# Fitting an antibody Fv to TonB

The target is TonB from Massilia, or possibly a single domain of it. TonB proteins relay energy to outer-membrane transporters in Gram-negative bacteria. The site considered here combines strand residues with nearby helical and loop segments, and it offers both nonpolar and charged side chains.

Target sequence: MPDSVTTEPVVNFKSCRKPEYPPQALAAKVEGTVTLAFLVRADGTVREVVVRKTSGNASLDETARAALAKCRFQPGTVNGAPKEQWTELKYAWVPE

Starting Fv: VH: EVQLVESGGGLVQPGGSLRLSCAASGFTLRFYHMSWVRQAPGKGLEWVSVIYKDGRIHYADSVKGRFTISRHNSKNTLYLQMNSLRAEDTAVYYCARAGQGFKVWGQGTTVTVSS VL: DIVMTQSPSFLSASVGDRVTITCRASQGVDESSLAWYQQKPGKAPKLLIYAAIFLGSGVPSRFSGSGSGTEFTLTISSLQPEDFATYYCQQNDESSPFTFGQGTKLEIK

Computed backbone of the complex, before any changes:
Amino acid sequence: MPDSVTTEPVVNFKSCRKPEYPPQALAAKVEGTVTLAFLVRADGTVREVVVRKTSGNASLDETARAALAKCRFQPGTVNGAPKEQWTELKYAWVPE
Amino acid sequence: EVQLVESGGGLVQPGGSLRLSCAASGFTLRFYHMSWVRQAPGKGLEWVSVIYKDGRIHYADSVKGRFTISRHNSKNTLYLQMNSLRAEDTAVYYCARAGQGFKVWGQGTTVTVSS
Amino acid sequence: DIVMTQSPSFLSASVGDRVTITCRASQGVDESSLAWYQQKPGKAPKLLIYAAIFLGSGVPSRFSGSGSGTEFTLTISSLQPEDFATYYCQQNDESSPFTFGQGTKLEIK
Repeated sequence: MPDSVTTEPVVNFKSCRKPEYPPQALAAKVEGTVTLAFLVRADGTVREVVVRKTSGNASLDETARAALAKCRFQPGTVNGAPKEQWTELKYAWVPE
Repeated sequence: EVQLVESGGGLVQPGGSLRLSCAASGFTLRFYHMSWVRQAPGKGLEWVSVIYKDGRIHYADSVKGRFTISRHNSKNTLYLQMNSLRAEDTAVYYCARAGQGFKVWGQGTTVTVSS
Repeated sequence: DIVMTQSPSFLSASVGDRVTITCRASQGVDESSLAWYQQKPGKAPKLLIYAAIFLGSGVPSRFSGSGSGTEFTLTISSLQPEDFATYYCQQNDESSPFTFGQGTKLEIK
């Protein structure tokens, strides 16, 4: 077969809700990186977000997942046509 | 494997011209924004030009009117035509896949403008 | 043009230290247009952070980004020997020429 040309979904950062550090985790200075997988519809909305790799803290994971689930994306494409695709974002929690 | 490879650098006299090429493999160039970035010896990074996937083009003021970015989609290659070269254009020239972050970079090609 | 000014220009620190590099913009920069790069001698830059807060592919979790408006930071939570490099911030808003900070050279004691 000739190549399928794919492009990845691209996050529209302005559409995202910024995750707020959970107060208990912030007080305890808990940190870590969560990897979230987003199922991005052809219209750029998010169908599903799953924690693919935990930060090591369930509260940090869920807070990031819930906030970033509001993000919209420029959808991924297959041969120029928008298609539903998975993409990953890694979010690092570091206390300021 | 996603890759960018620059070529066409060399030694050129002031006022001369060079054409840089950037061959892309592992992805189709026309679906991405593409950019040139340069770095003079011992100096920081300087953005040169971008061509967006929709065809819009922008240049840094320092090269506007002298450099032309272009692409050849069937060859999957980005170009930078550099005219009226000056000593201050001496640098390593990188091509990069642009976007919110420049995720893919070539290893660079060296341009030296000297008498 | 938006001028991006990094501080410090040079930094010396020990393994295990928390390191913060600041990038200050001459006018407001949208977080979606802010990136950080690491460059080792003789190598092309490597994307560390994009859209101010998201990690690039393969980037260790000790790196993080934050900030808004005119002030952005790159933090290395526990410095490692391989983090010796020069770090650049970049704004890449389509409405203006893209600009890089002047760089911060990080030396490990």

Residues are numbered sequentially along each chain, not by an antibody scheme, and the binder's chains are called VH and VL. All structures and changes in binding are computed predictions, not measurements. Each mutant is made from the incumbent, the best design so far, and compared with it.

## The VL loops and CDR-H1

The starting Fv cannot be placed reliably on TonB, so the contacts of its residues, including framework residue VL Tyr50, are unknown. Does VL Y50W improve predicted binding?

No, it makes it worse. Tryptophan offers a larger aromatic surface in place of the phenol, but the mutant has no dependable pose either, so contacts cannot explain the loss.

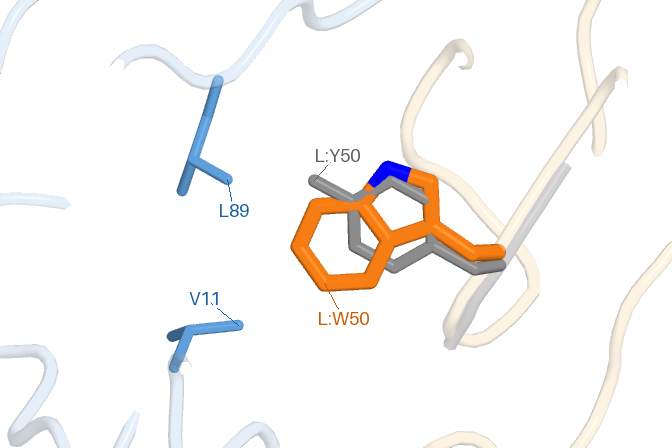
VL Y50W is shown near target Val11 and Leu89, with the old side chain in gray, the new one in orange and target residues in blue. Dashes in these pictures mark polar contacts in a single prediction; the discussion ignores those that don't recur across predictions.

VH Phe31 lies in CDR-H1, VL Tyr50 in the framework and VL Leu55 in CDR-L2, all without known partners. Is complex formation favoured or disfavoured by VH F31G with VL Y50R/L55R?

Disfavoured, in the prediction, and the pose stays uncertain. Trading three large hydrophobic side chains for a glycine and two positive charges may remove useful packing surface, but no single substitution can be blamed.

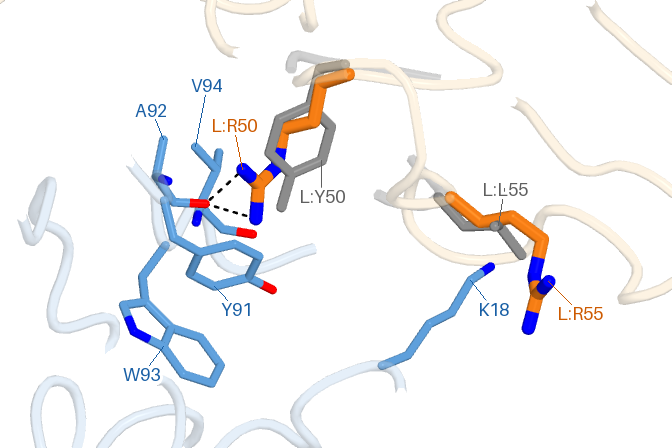
VL Y50R/L55R is shown near target Lys18, Tyr91, Ala92, Trp93 and Val94, with the old binder laid onto the new pose.

VL Asp30, in CDR-L1, also has no assignable contacts. Would the VL D30S mutant be a stronger or a weaker candidate for binding TonB?

Weaker, the prediction suggests. Serine keeps the position small and polar but removes its negative charge. That charge may be useful, though the mutant's placement is too doubtful to show how.

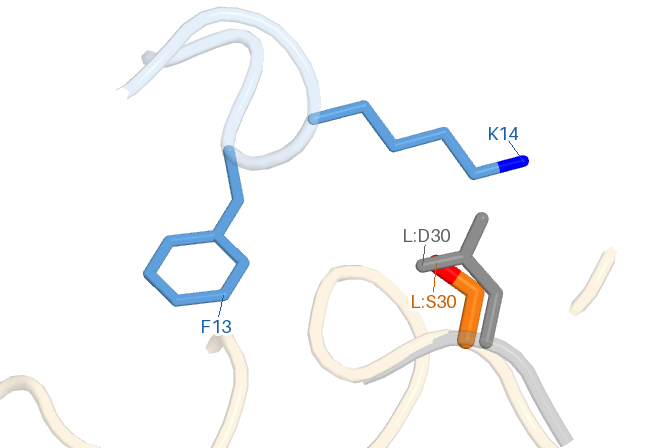
VL D30S is shown with target Phe13 and Lys14.

VH Tyr32 in CDR-H1, VL Asp30 in CDR-L1 and VL Ile53 in CDR-L2 have no established partners. Does VH Y32M with VL D30G/I53L make the Fv a weaker binder?

Yes, it is predicted to be weaker, still without a settled pose. An aromatic ring and a charge disappear while an aliphatic side chain changes its branching, and these effects cannot be separated.

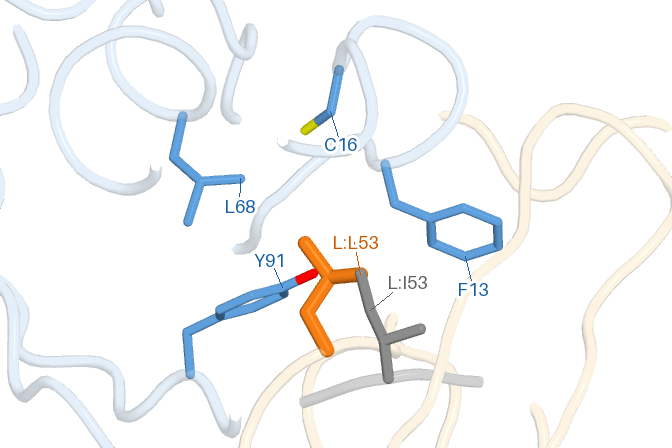
VL I53L is shown with target Phe13, Cys16, Leu68 and Tyr91.

VL Ser32 is a small CDR-L1 residue whose neighbours on TonB are undetermined. Does VL S32H weaken binding?

Yes, in the model it does. Histidine introduces a bulkier polar ring, but with no trustworthy complex the cause remains open.

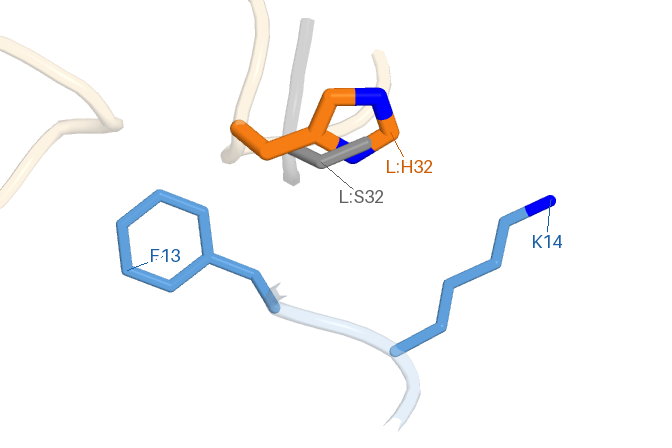
VL S32H is shown beside target Phe13 and Lys14.

VL Leu55, in CDR-L2, likewise has no defined contacts. Does VL L55M improve binding?

No, computed binding gets worse. Methionine is also nonpolar, but it is unbranched and more flexible. Leucine's shape may suit the position better, an idea the uncertain pose cannot confirm.

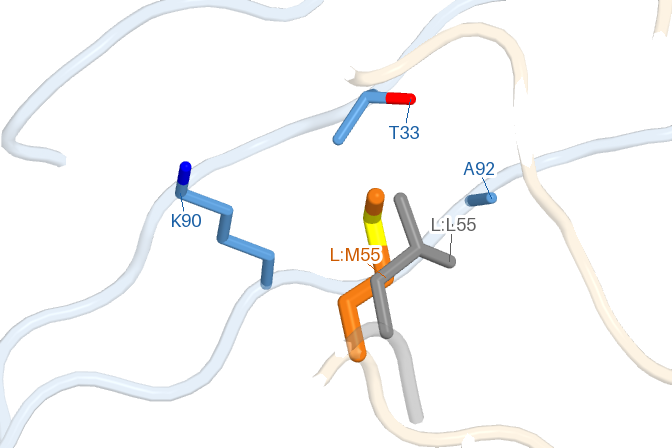
VL L55M is shown with target Thr33, Lys90 and Ala92.

VL Glu31 is an acidic CDR-L1 residue with no identified partner. Is complex formation favoured or disfavoured by VL E31D?

It is predicted to be disfavoured, and the placement remains unresolved. Aspartate keeps the charge on a side chain one carbon shorter, so reach or loop conformation may matter here.

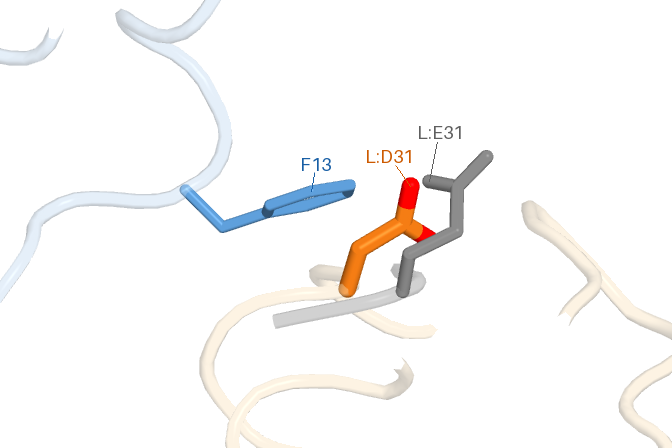
VL E31D is shown near target Phe13.

VH Phe31 is an aromatic CDR-H1 residue with no identified partner. Would the VH F31Y mutant be a stronger or a weaker candidate?

Stronger, the prediction suggests, and it becomes the incumbent. The complex now has a credible pose, in which VH Tyr31 rests against target Val5, Thr7, Asn79 and Gly80. Tyrosine keeps the ring and adds a hydroxyl, which plausibly suits this partly polar loop surface. No hydrogen bond from that hydroxyl is evident, so the explanation is tentative.

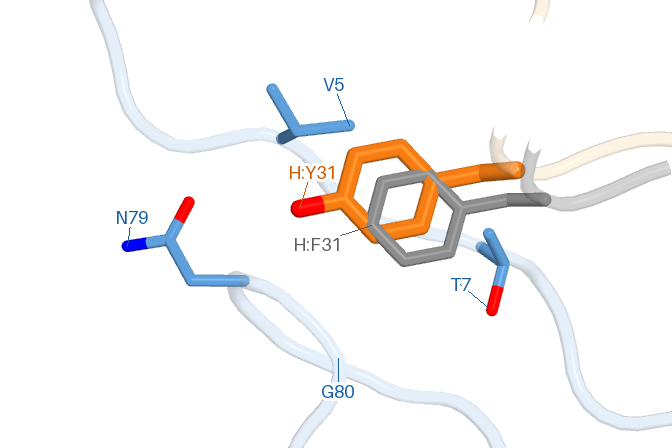
VH F31Y is shown with target Val5, Thr7, Asn79 and Gly80.

## Along the target's N-terminal stretch

In the incumbent, which now carries VH F31Y, VL Ser32 only grazes target Phe13. Does VL S32R make the Fv a weaker binder?

Yes, far weaker by prediction, and the reliable pose is lost. Arginine is long and positively charged, so it may fit poorly beside target Phe13 and be repelled by the adjacent Lys14.

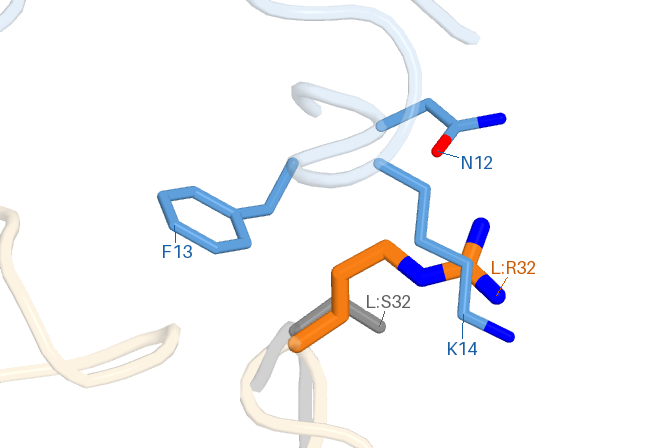
VL S32R is shown near target Asn12, Phe13 and Lys14, with the mutant laid onto the earlier design's pose.

VH Tyr32 hydrogen-bonds to the backbone of target Thr6 and lies against Thr7. VL Ser32 brushes target Phe13, while VL Ser57 in CDR-L2 makes no lasting contact. Does VH Y32R with VL S32W/S57T weaken binding?

Yes, modelled binding falls sharply, and the Fv can no longer be placed with confidence. Losing the tyrosine's contacts or crowding the interface with tryptophan could each contribute, but this mutant isolates neither.

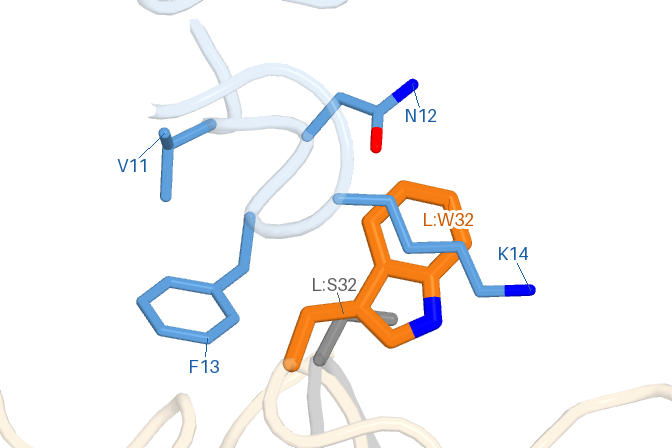
VL S32W is shown with target Val11, Asn12, Phe13 and Lys14.

VH Gln100, in CDR-H3, sits against target Val10 and Val11 and hydrogen-bonds to the Val11 backbone. Does VH Q100N improve binding?

No, predicted binding worsens and the pose becomes uncertain. Asparagine carries the same amide on a shorter stem, so it probably struggles to reach that backbone.

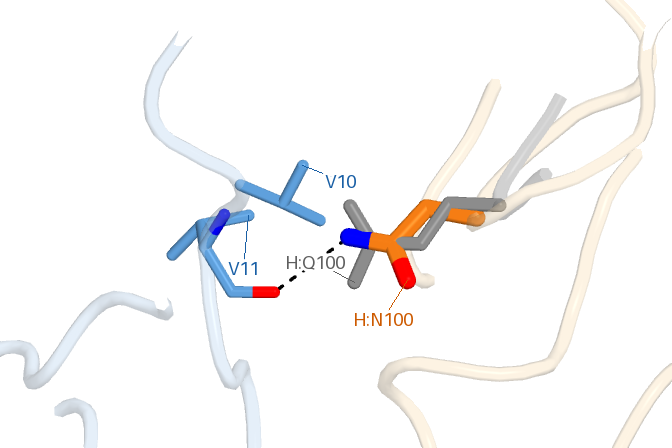
VH Q100N is shown with target Val10 and Val11.

## The target strand and the patch around Phe13

VL Ile53, in CDR-L2, nestles against target Phe13 and Tyr91. Is complex formation favoured or disfavoured by VL I53H?

Strongly favoured, in the prediction, and the substitution joins VH F31Y in the incumbent. VL His53 gives up target Phe13, stays against Tyr91 and forms a backbone-to-backbone hydrogen bond with Ala92. That bond does not use the imidazole, so histidine may help indirectly, letting the loop settle along the target strand.

Contacts also shift elsewhere. VH Lys53 gains a hydrogen bond to target Gln74, VH Gln100 meets target Phe13, and VL Glu31 forms a salt bridge with target Lys18. Meanwhile VH Thr28, Tyr31 and Tyr32 lose their packing against target Val5, Asn79 and Thr7, respectively. The gain therefore probably reflects a reseating of the whole Fv.

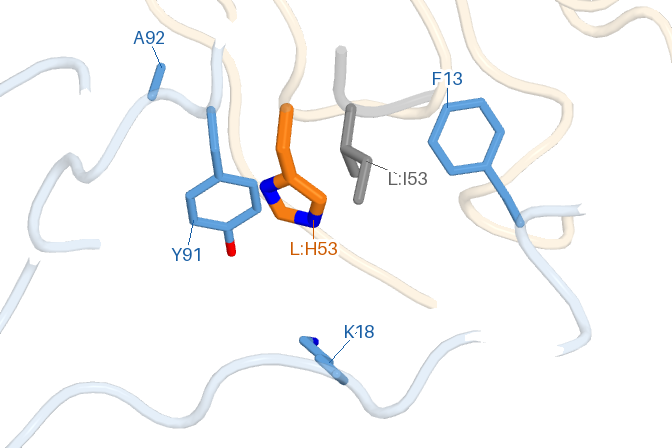
VL I53H is shown with target Phe13, Lys18, Tyr91 and Ala92.

VL Ser32 now lies more fully against target Phe13. On this incumbent, would VL S32R give a stronger or a weaker candidate?

A far weaker one, the model indicates. Arginine contacts both target Phe13 and Lys14, but this brings like charges together, which may cost more than the added packing returns. Touching more of the target is not necessarily helpful.

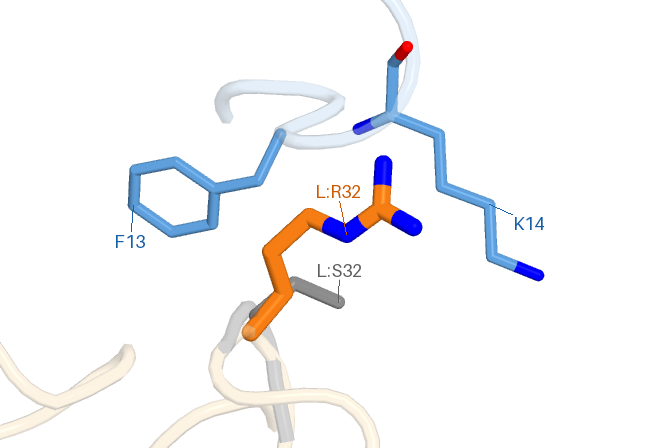
VL S32R is shown beside target Phe13 and Lys14.

## CDR-H1 and CDR-L1 across the interface

VH Thr28 in CDR-H1 just reaches target Val5, VL Ser32 lies against target Phe13, and VL Asn92 in CDR-L3 has no persistent partner. Does VH T28R with VL S32Y/N92Y make the Fv a weaker binder?

No, it is predicted to be stronger, and all three substitutions enter the incumbent. VH Arg28 packs against target Val5, perhaps through its aliphatic stem. VL Tyr32 meets target Phe13, where an uncharged ring could add aromatic packing without the repulsion suspected for arginine. VL Tyr92 still has no persistent partner. The first two are easier to rationalise, but the credit belongs to the set.

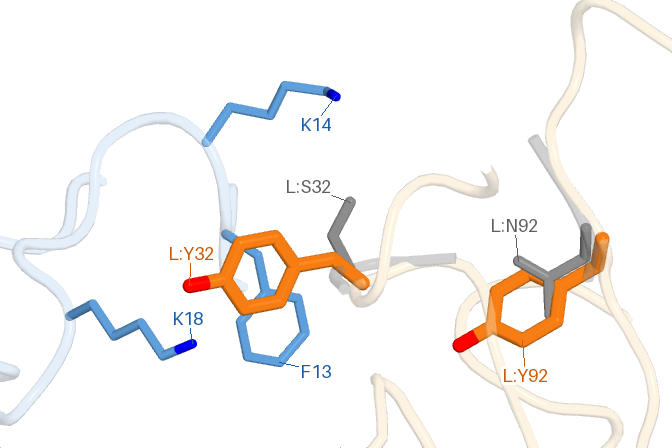
VL S32Y/N92Y is shown with target Phe13, Lys14 and Lys18.

VH Tyr32 now only skims target Thr6 and Thr7. Does VH Y32R on its own weaken binding?

Yes, it is expected to. Arginine makes just a glancing contact with target Glu8, with no salt bridge despite the opposite charges. These light contacts explain little, though the tyrosine ring may help to shape CDR-H1.

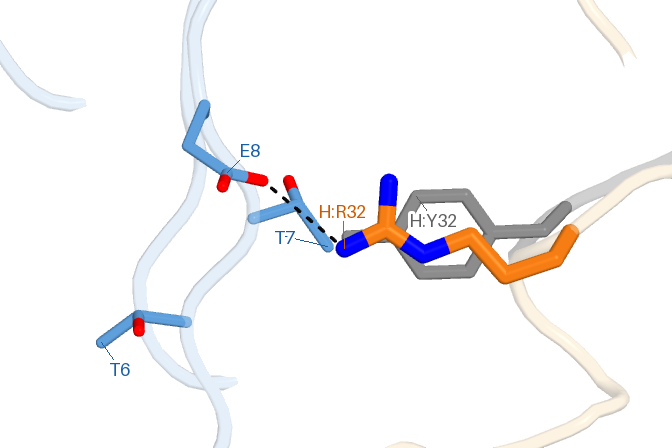
VH Y32R is shown with target Thr6, Thr7 and Glu8.

VH Tyr32 still skims target Thr6 and Thr7, VL Glu31 forms a salt bridge with target Lys18, and VL Tyr50 leans on target Phe13. Does VH Y32S with VL E31Q/Y50W improve binding?

No, computed binding is far worse, and no dependable pose remains. Glutamine cannot keep the salt bridge, tryptophan may crowd target Phe13, and serine removes a ring from CDR-H1. Their separate costs are unknown.

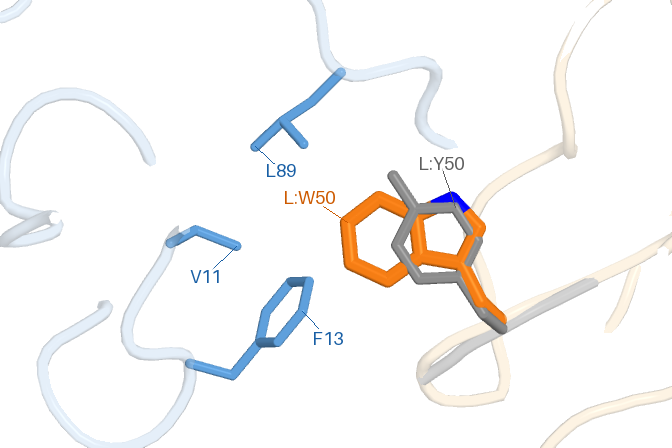
VL Y50W is shown near target Val11, Phe13 and Leu89, with the mutant laid onto the earlier design's pose.

## The interface as a whole

The best design carries VH T28R/F31Y and VL S32Y/I53H/N92Y. It is predicted to bind far better than the starting Fv, through a confidently modelled interface.

Final Fv: VH: EVQLVESGGGLVQPGGSLRLSCAASGFRLRYYHMSWVRQAPGKGLEWVSVIYKDGRIHYADSVKGRFTISRHNSKNTLYLQMNSLRAEDTAVYYCARAGQGFKVWGQGTTVTVSS VL: DIVMTQSPSFLSASVGDRVTITCRASQGVDEYSLAWYQQKPGKAPKLLIYAAHFLGSGVPSRFSGSGSGTEFTLTISSLQPEDFATYYCQQYDESSPFTFGQGTKLEIK

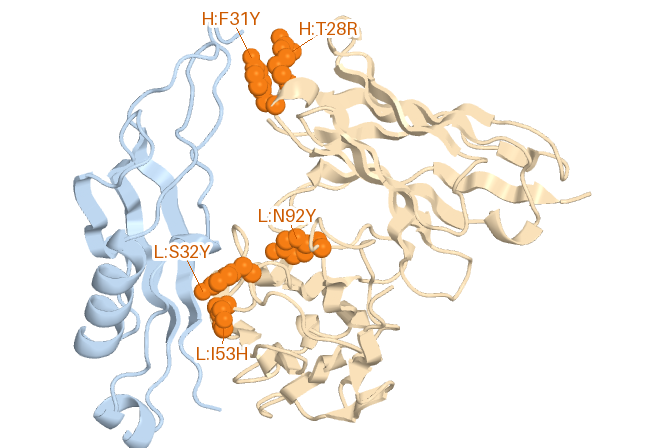
The final complex is shown with TonB in pale blue, the Fv in pale orange and the side chains that differ from the start as orange spheres.

The predictions favour a largely aromatic surround for target Phe13, supplied by VL Tyr32, Tyr50, Ala51 and Phe54 together with VH Gln100. VL Phe54 also reaches target Leu68, Leu89 and Tyr91. Alongside it, VL His53 and Leu55 form backbone hydrogen bonds with target Ala92 and Lys90, respectively. Histidine at VL 53 gives the largest predicted gain, and leucine is preferred to methionine at VL 55.

Around that core, the favoured design pairs acidic VL Asp30 and Glu31 with target Lys14 and Lys18. It places VH Tyr31 against target Val5 and Thr7, with VH Arg28 also on Val5, and uses the length of VH Gln100 to reach the target Val11 backbone. The framework adds contacts that no substitution tests: VL Arg18 with target Glu31, VL Ser64 with target Val94, and VL Ser66 and Gly67 with target Glu96.

The predictions argue against arginine at position 32 of either chain, especially VL, and against tryptophan at VL 50. They also disfavour removing the acid at VL 30 or shortening VL Glu31 or VH Gln100, even when the functional group stays the same.